# Mutations in a nanobody designed against a helix-turn-helix domain

The target is a helix-turn-helix type 11 domain-containing protein from Desulfobacterales.

Target sequence: MSMDQLNKIKEILENHVGKENQISSGDIGPQIGIQEDATHVQVRNLIREAIEKLRIPIGGSSRGYYLIKDEAELKQYTDSIDKRMEKMKKRKEIIEQAFDEYY

Starting nanobody, numbered sequentially along the chain: QVQLQESGGGLVQPGGSLRLSCAASGSVFSIDDMGWYRQAPGKQRELVAAIDFAGNTDYADSVKGRFTISRDNAKNTVYLQMNSLKPEDTAVYYCTAWDLFSGELYWGQGTQVTVSS

Predicted structure:
Amino acid sequence: MSMDQLNKIKEILENHVGKENQISSGDIGPQIGIQEDATHVQVRNLIREAIEKLRIPIGGSSRGYYLIKDEAELKQYTDSIDKRMEKMKKRKEIIEQAFDEYY
Amino acid sequence: QVQLQESGGGLVQPGGSLRLSCAASGSVFSIDDMGWYRQAPGKQRELVAAIDFAGNTDYADSVKGRFTISRDNAKNTVYLQMNSLKPEDTAVYYCTAWDLFSGELYWGQGTQVTVSS
């Protein structure tokens, strides 16, 4: 994947600031010369690379991608991740307690 | 893989109410956004409502104040309470589930909602 495609992703998302201004994978692909099926694997891979290599704070949802605009929006994004992590932690604790109780 | 099982569609008179349900099963550990899209005959599929794992909601303007999305994270189930239904709400309603890690969007088979006198 080329730096030109990653820079195009950055430019597109700079015009889609905030969760209310999301752009779908289906609308991103054609703008960067990608045609793909409904799964949009190539666009998703480029978004991941743009975050990792260009260090841009790209948020994602079922509706598409956006540039995270402020700390409040960042908190909304990370709160969802944190709640998922807490559910996993609780499952671990329950199994550990059940093991101790059984033996 | 994620399987989505929808229920609750049907025929209702204008001004009536319906409640849609959708349960996700399979590899659901990283499912975040769940929601509903709809497609009326001859129209493009459109977002109706979405809710993330933390409970943040988003609604299409056309349904705000009439529809309420909610979820039960323990059951991996999303609900859509549809009140004050109008003929223009007639569509096939599709459940969606979005995987946070892969970015994949899963779709249900759809349930018909018909608002007619």

All structures and binding outcomes described here are computed predictions rather than measurements.

## F29Y

The predicted effect of F29Y on target engagement is negligible, so the starting design remains the running best. In CDR1, either ring packs against target Met88, although the tyrosine variant lacks the backbone hydrogen bond to target Arg84. The added hydroxyl finds no partner on the target.

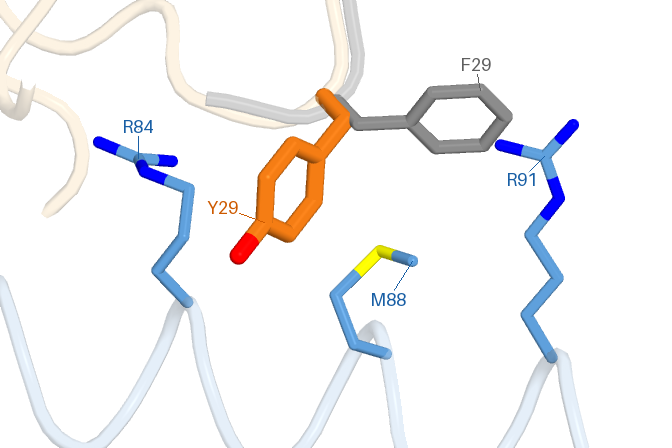
F29Y beside target Arg84, Met88 and Arg91, with the old side chain gray, the new one orange and target residues blue. Dashes in these pictures mark polar contacts in a single prediction; the text counts only contacts that most of the models share.

## D52Y

For D52Y, the modelled binding verdict is neutral, and the mutation is not kept. The CDR2 aspartate only grazes target Lys19 and Ser80, whereas tyrosine rests against Lys19 and hydrogen-bonds to it and to target Arg63. Binder Asp33 loses its packing on target Ser62, which may offset these gains.

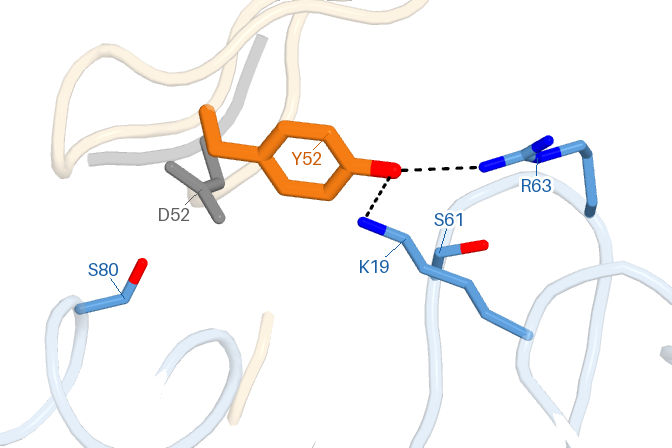
D52Y with target Lys19, Ser61, Arg63 and Ser80.

## D33E

D33E is predicted to be strongly favorable for binding and becomes the running best. Like aspartate, this CDR1 glutamate hydrogen-bonds to the backbone and side chain of target Ser62, though it no longer packs on neighboring Ser61. Binder Tyr37 now also engages Ser62, and binder Asp32 settles against target Arg84. The extra methylene may let the carboxylate hold the target loop while its neighbors fit better.

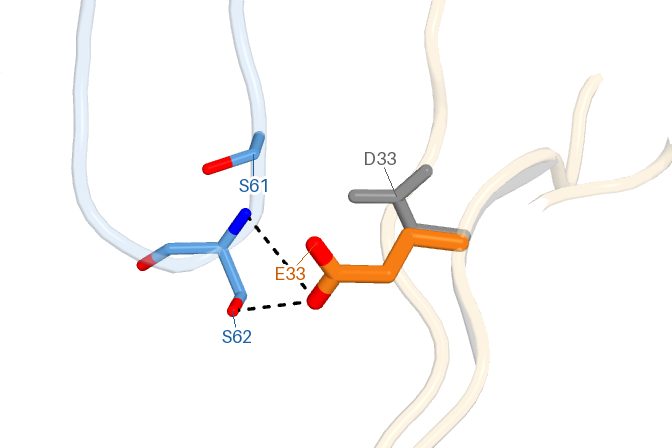
D33E with target Ser61 and Ser62.

## G103E

With G103E, predicted engagement falls below the running best. The CDR3 glycine scarcely reaches target Arg44 and Tyr65; glutamate packs on both and hydrogen-bonds to the tyrosine. However, binder Asp32 loses its packing and salt bridge with target Arg84, suggesting that a side chain here disturbs the fit elsewhere.

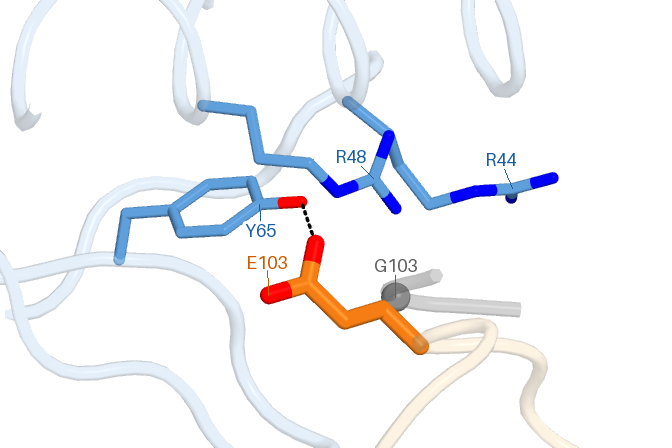
G103E with target Arg44, Arg48 and Tyr65.

## F101W

The computed verdict on F101W is neutral, leaving the running best unchanged. Both rings at this CDR3 position make only glancing contact with target Arg48, so the larger indole apparently has little to gain.

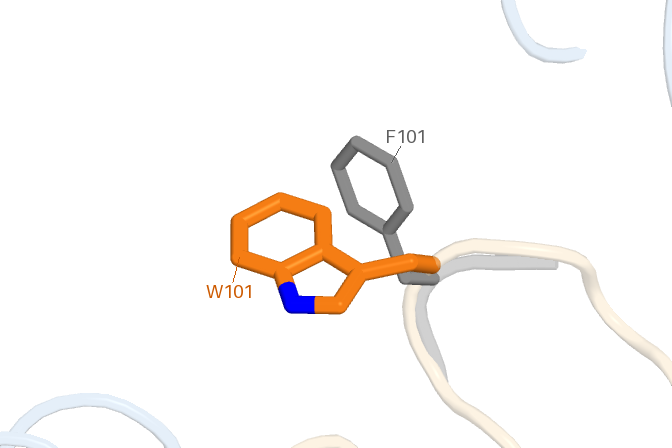
F101W, with no target residue close enough to be drawn.

## F29Y and A54K

Together, F29Y and A54K are predicted to be strongly unfavorable for binding. Beforehand, binder Phe29 packs on target Met88, and CDR2 Ala54 on target Asp79 and Ser80; afterwards, the nanobody cannot be placed reliably. Since F29Y was tolerated in the starting design, suspicion falls on a long, positive lysine crowding the helix near target Lys83, but A54K is not tested alone.

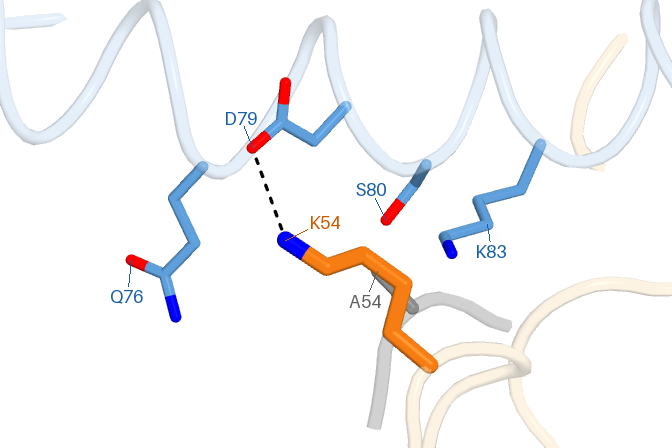
A54K with target Gln76, Asp79, Ser80 and Lys83.

## F53H

Modelled engagement is reduced by F53H. In CDR2, histidine preserves the packing of phenylalanine against target Lys83 and Arg84 and adds a hydrogen bond to the arginine. These contacts do not explain the decline.

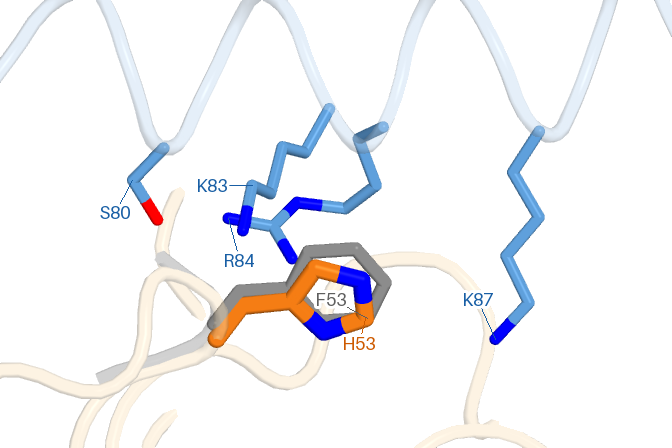
F53H with target Ser80, Lys83, Arg84 and Lys87.

## S30N and L100I

For S30N with L100I, the predicted verdict is favorable, and both enter the running best. CDR1 Ser30 has no stable target contact, while asparagine just brushes target Arg84. In CDR3, isoleucine retains leucine's packing on target Tyr77 and Ile81 but gives up Arg84. Its branched shape may suit this hydrophobic patch, although neither mutation can be credited separately.

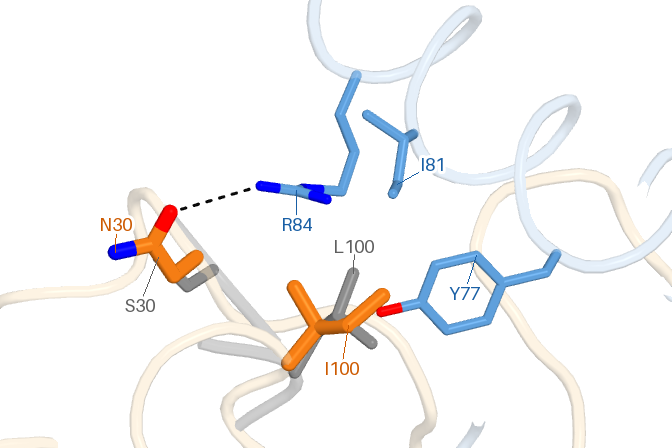
L100I and S30N with target Tyr77, Ile81 and Arg84.

## V28T, F53N and G103E

The combination of V28T, F53N and G103E is expected to be unfavorable for binding. CDR1 Thr28 grazes target Lys87, where valine had no steady contact. Binder Asn53 hydrogen-bonds to target Ser80 and keeps the packing on Lys83, but leaves Arg84. Binder Glu103 forms a salt bridge with target Arg44, which glycine hardly reached. Meanwhile, binder Glu33 and Tyr37 lose contacts with target Ser62, possibly outweighing the gains.

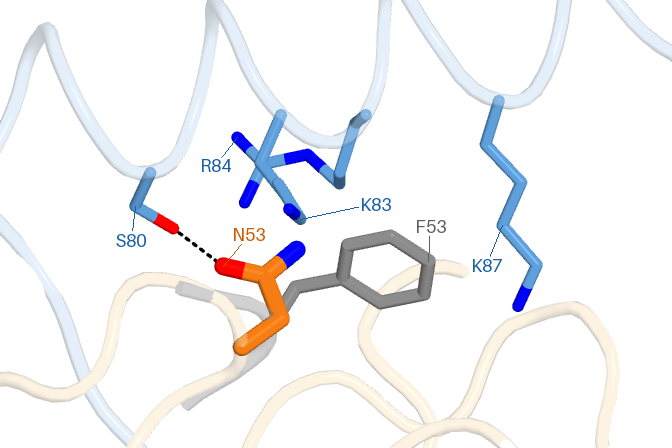
F53N with target Ser80, Lys83, Arg84 and Lys87.

## F53N and G103E

Predicted engagement with F53N and G103E is also below the running best. Binder Asn53 behaves as before, Glu103 packs on target Arg44 without the salt bridge, and the same losses at target Ser62 recur. V28T is therefore not needed for the decline. G103E, already unfavorable alone, is a plausible cause.

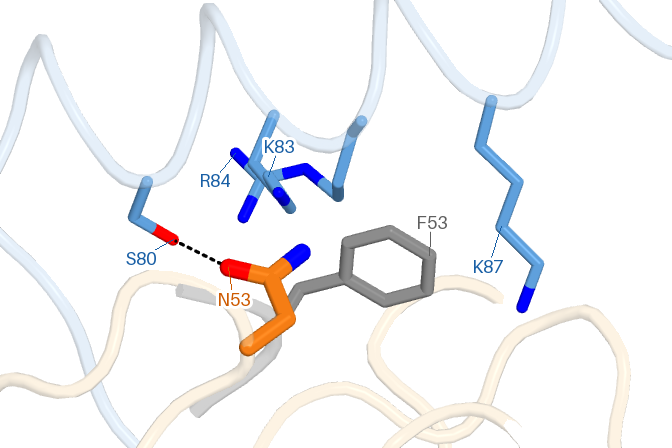
F53N beside target Ser80, Lys83, Arg84 and Lys87.

## D32E and E33Q

The modelled verdict on D32E with E33Q is strongly unfavorable. Binder Glu32 retains the hydrogen bond to target Ser80 and the salt bridge to Arg84, but packs on the serine instead of the arginine. Binder Gln33 still hydrogen-bonds to target Ser62 but, being neutral, forfeits the salt bridge that Glu33 makes with target Arg63 in the running best. The lost charge, the longer side chain at position 32, or both may be responsible.

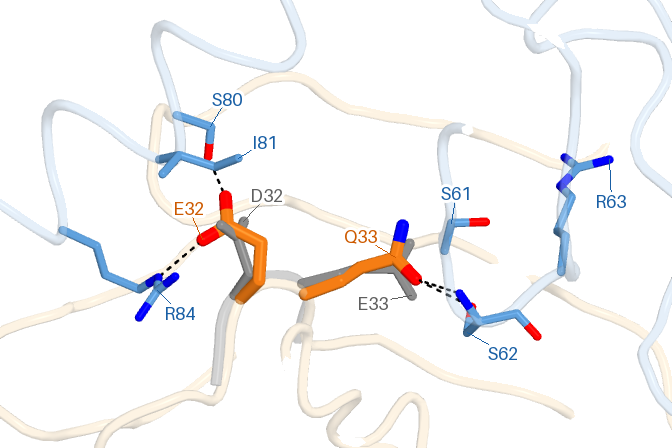
D32E and E33Q with target Ser61, Ser62, Arg63, Ser80, Ile81 and Arg84.

## F53E

F53E is predicted to be unfavorable for binding. Glutamate forms salt bridges with target Arg84 and Lys87, but loses phenylalanine's packing on Arg84 and backbone hydrogen bond to target Ser80. Binder Ala54 also comes away from target Asp79 and Ser80. Complementary charge apparently does not compensate for loosening CDR2 from this helix.

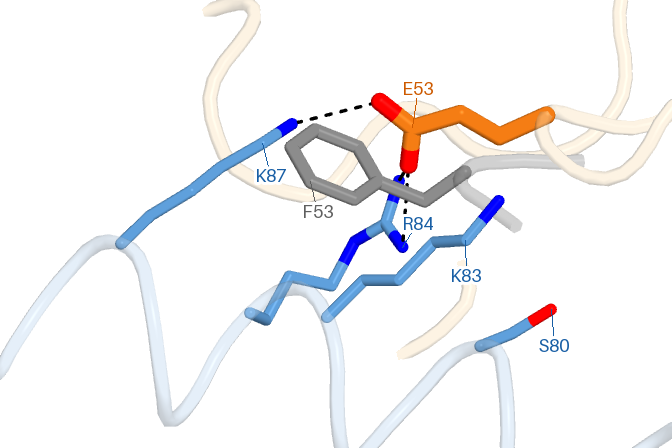
F53E with target Ser80, Lys83, Arg84 and Lys87.

## F53N, N56H and S102T

Computed engagement improves with F53N, N56H and S102T, and all three join the running best. Binder Asn53 trades the ring's packing on target Arg84 for hydrogen bonds to the backbone and side chain of Ser80. CDR2 His56 packs on target Gln76 and Asp79, where asparagine only skimmed Gln76. CDR3 Thr102 keeps serine's backbone hydrogen bond to target Arg44 and adds one to Arg48.

Binder Phe29 gains target Lys87 and Arg91, as in the earlier F53N variants, while Glu33 loses its salt bridge to target Arg63. F53N is thus compatible with improvement, but the individual contributions remain unresolved.

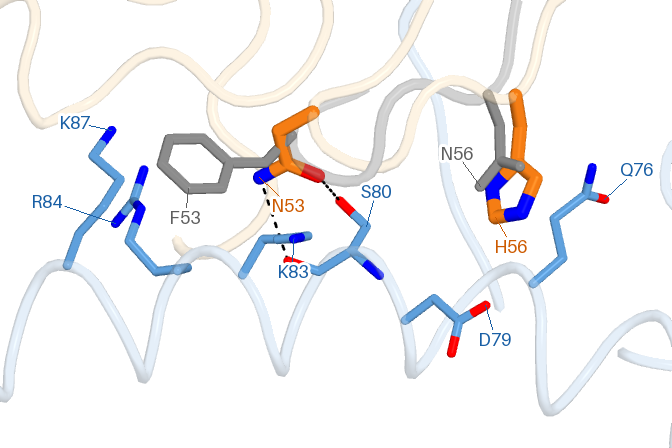
F53N and N56H with target Gln76, Asp79, Ser80, Lys83, Arg84 and Lys87.

## D99E and G103L

For D99E with G103L, the predicted verdict is strongly unfavorable. CDR3 Asp99 forms a salt bridge with target Arg84, whereas the longer glutamate finds no lasting contact. Binder Leu103 packs on target Arg44, Ile47 and Tyr65, far beyond what glycine offers. Either the broken salt bridge or the loss of glycine's flexibility could account for the result.

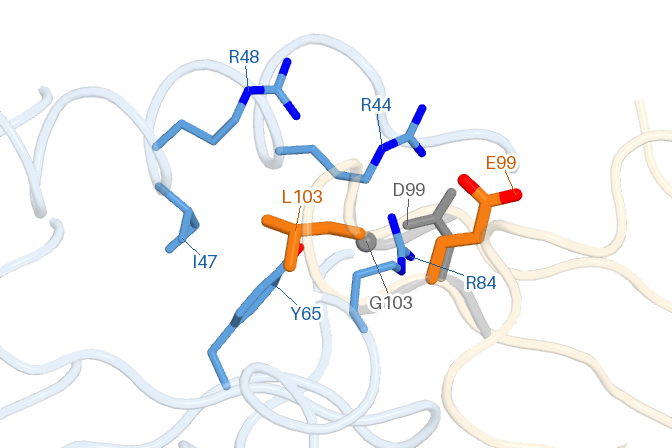
G103L and D99E with target Arg44, Ile47, Arg48, Tyr65 and Arg84.

## D32L

D32L is expected to be strongly unfavorable for binding. Leucine packs on target Ser80 and Arg84 but cannot replace aspartate's salt bridge to the arginine, and binder Asp99 loses its own bridge as well. Hydrophobic contact seems a poor substitute for pairing this charge.

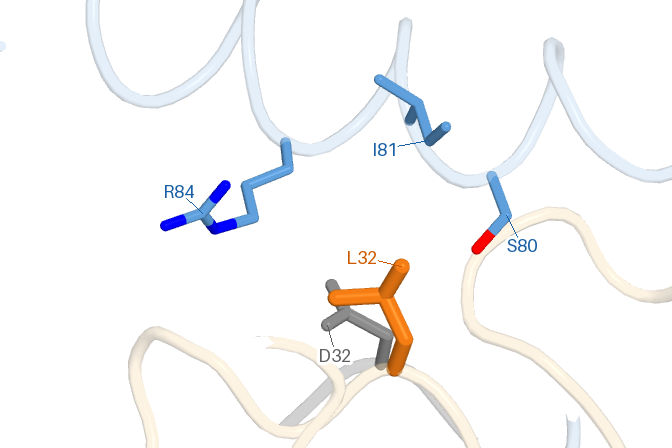
D32L with target Ser80, Ile81 and Arg84.

## I100F

Modelled engagement drops with I100F. Isoleucine nestles against target Tyr77, Ser80 and Ile81, while phenylalanine lies on Arg84 instead, and binder Tyr37 loses its hold on target Ser62. The ring is probably too bulky for the site that leucine and isoleucine both occupy.

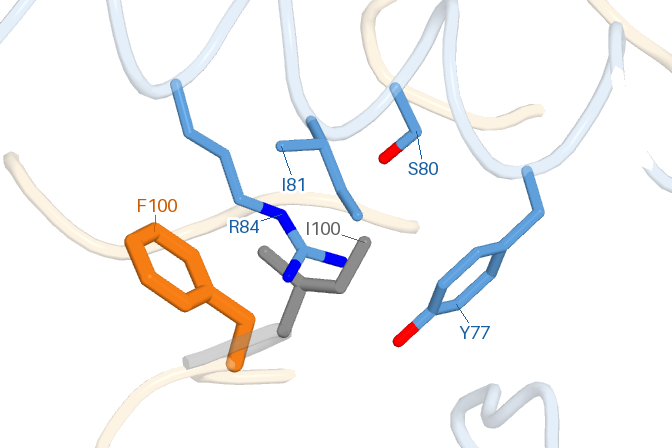
I100F with target Tyr77, Ser80, Ile81 and Arg84.

## D32Y

The computed verdict on D32Y is strongly unfavorable. Tyrosine gives up the salt bridge to target Arg84 without making any steady contact of its own, and binder Phe29 slips off target Lys87 and Met88. As with leucine, the result points to a need for a compact acid here.

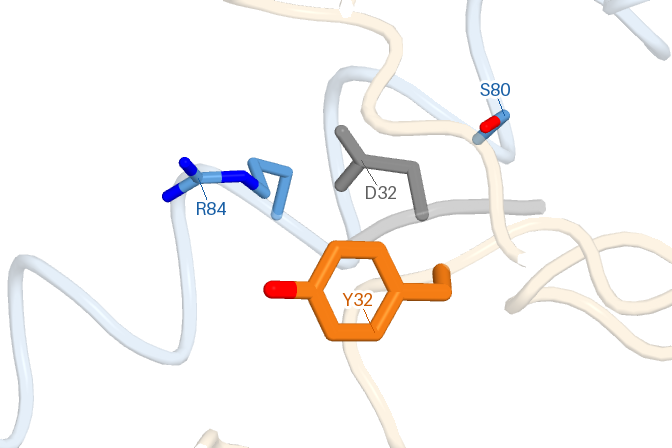
D32Y with target Ser80 and Arg84.

## What the target wants from a binder

The best design overall carries S30N, D33E, F53N, N56H, L100I and S102T. Its interface is modelled with confidence, and it is predicted to bind far better than the starting nanobody.

Final sequence: QVQLQESGGGLVQPGGSLRLSCAASGSVFNIDEMGWYRQAPGKQRELVAAIDNAGHTDYADSVKGRFTISRDNAKNTVYLQMNSLKPEDTAVYYCTAWDIFTGELYWGQGTQVTVSS

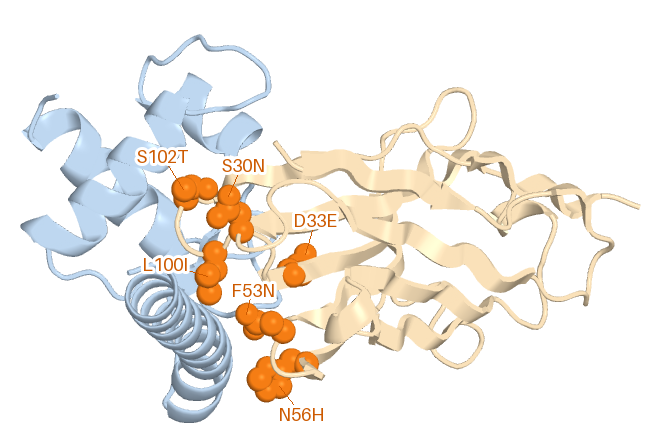
The final complex, with the target pale blue, the binder pale orange and side chains that differ from the start as orange spheres.

The predictions favor short acids at binder positions 32 and 99, both paired with target Arg84. At the target's Gly60–Arg63 segment, they favor glutamate at position 33, hydrogen-bonding to Ser62 alongside binder Tyr37. Binder Trp98 packs on the same segment, and Asp58 pairs with Arg63.

Along the target helix from Gln76 to Arg91, the preferred design places an aromatic ring at position 29, a branched aliphatic side chain at 100 and a small alanine at 54. Asn53 and His56 supply polar and ring contacts there, while the Thr102 backbone engages target Arg44 and Arg48, although these three mutations are supported only as a group.

The predictions argue against replacing binder Asp32 or Gly103, placing an aromatic ring at 100, or putting histidine or glutamate at 53. Lysine at 54, glutamine at 33 and glutamate at 99 are suspect, though tested only in combination. New contacts alone are a poor guide, since several variants gain them while loosening the hold on target Ser62 or Arg84 and are predicted to bind less well.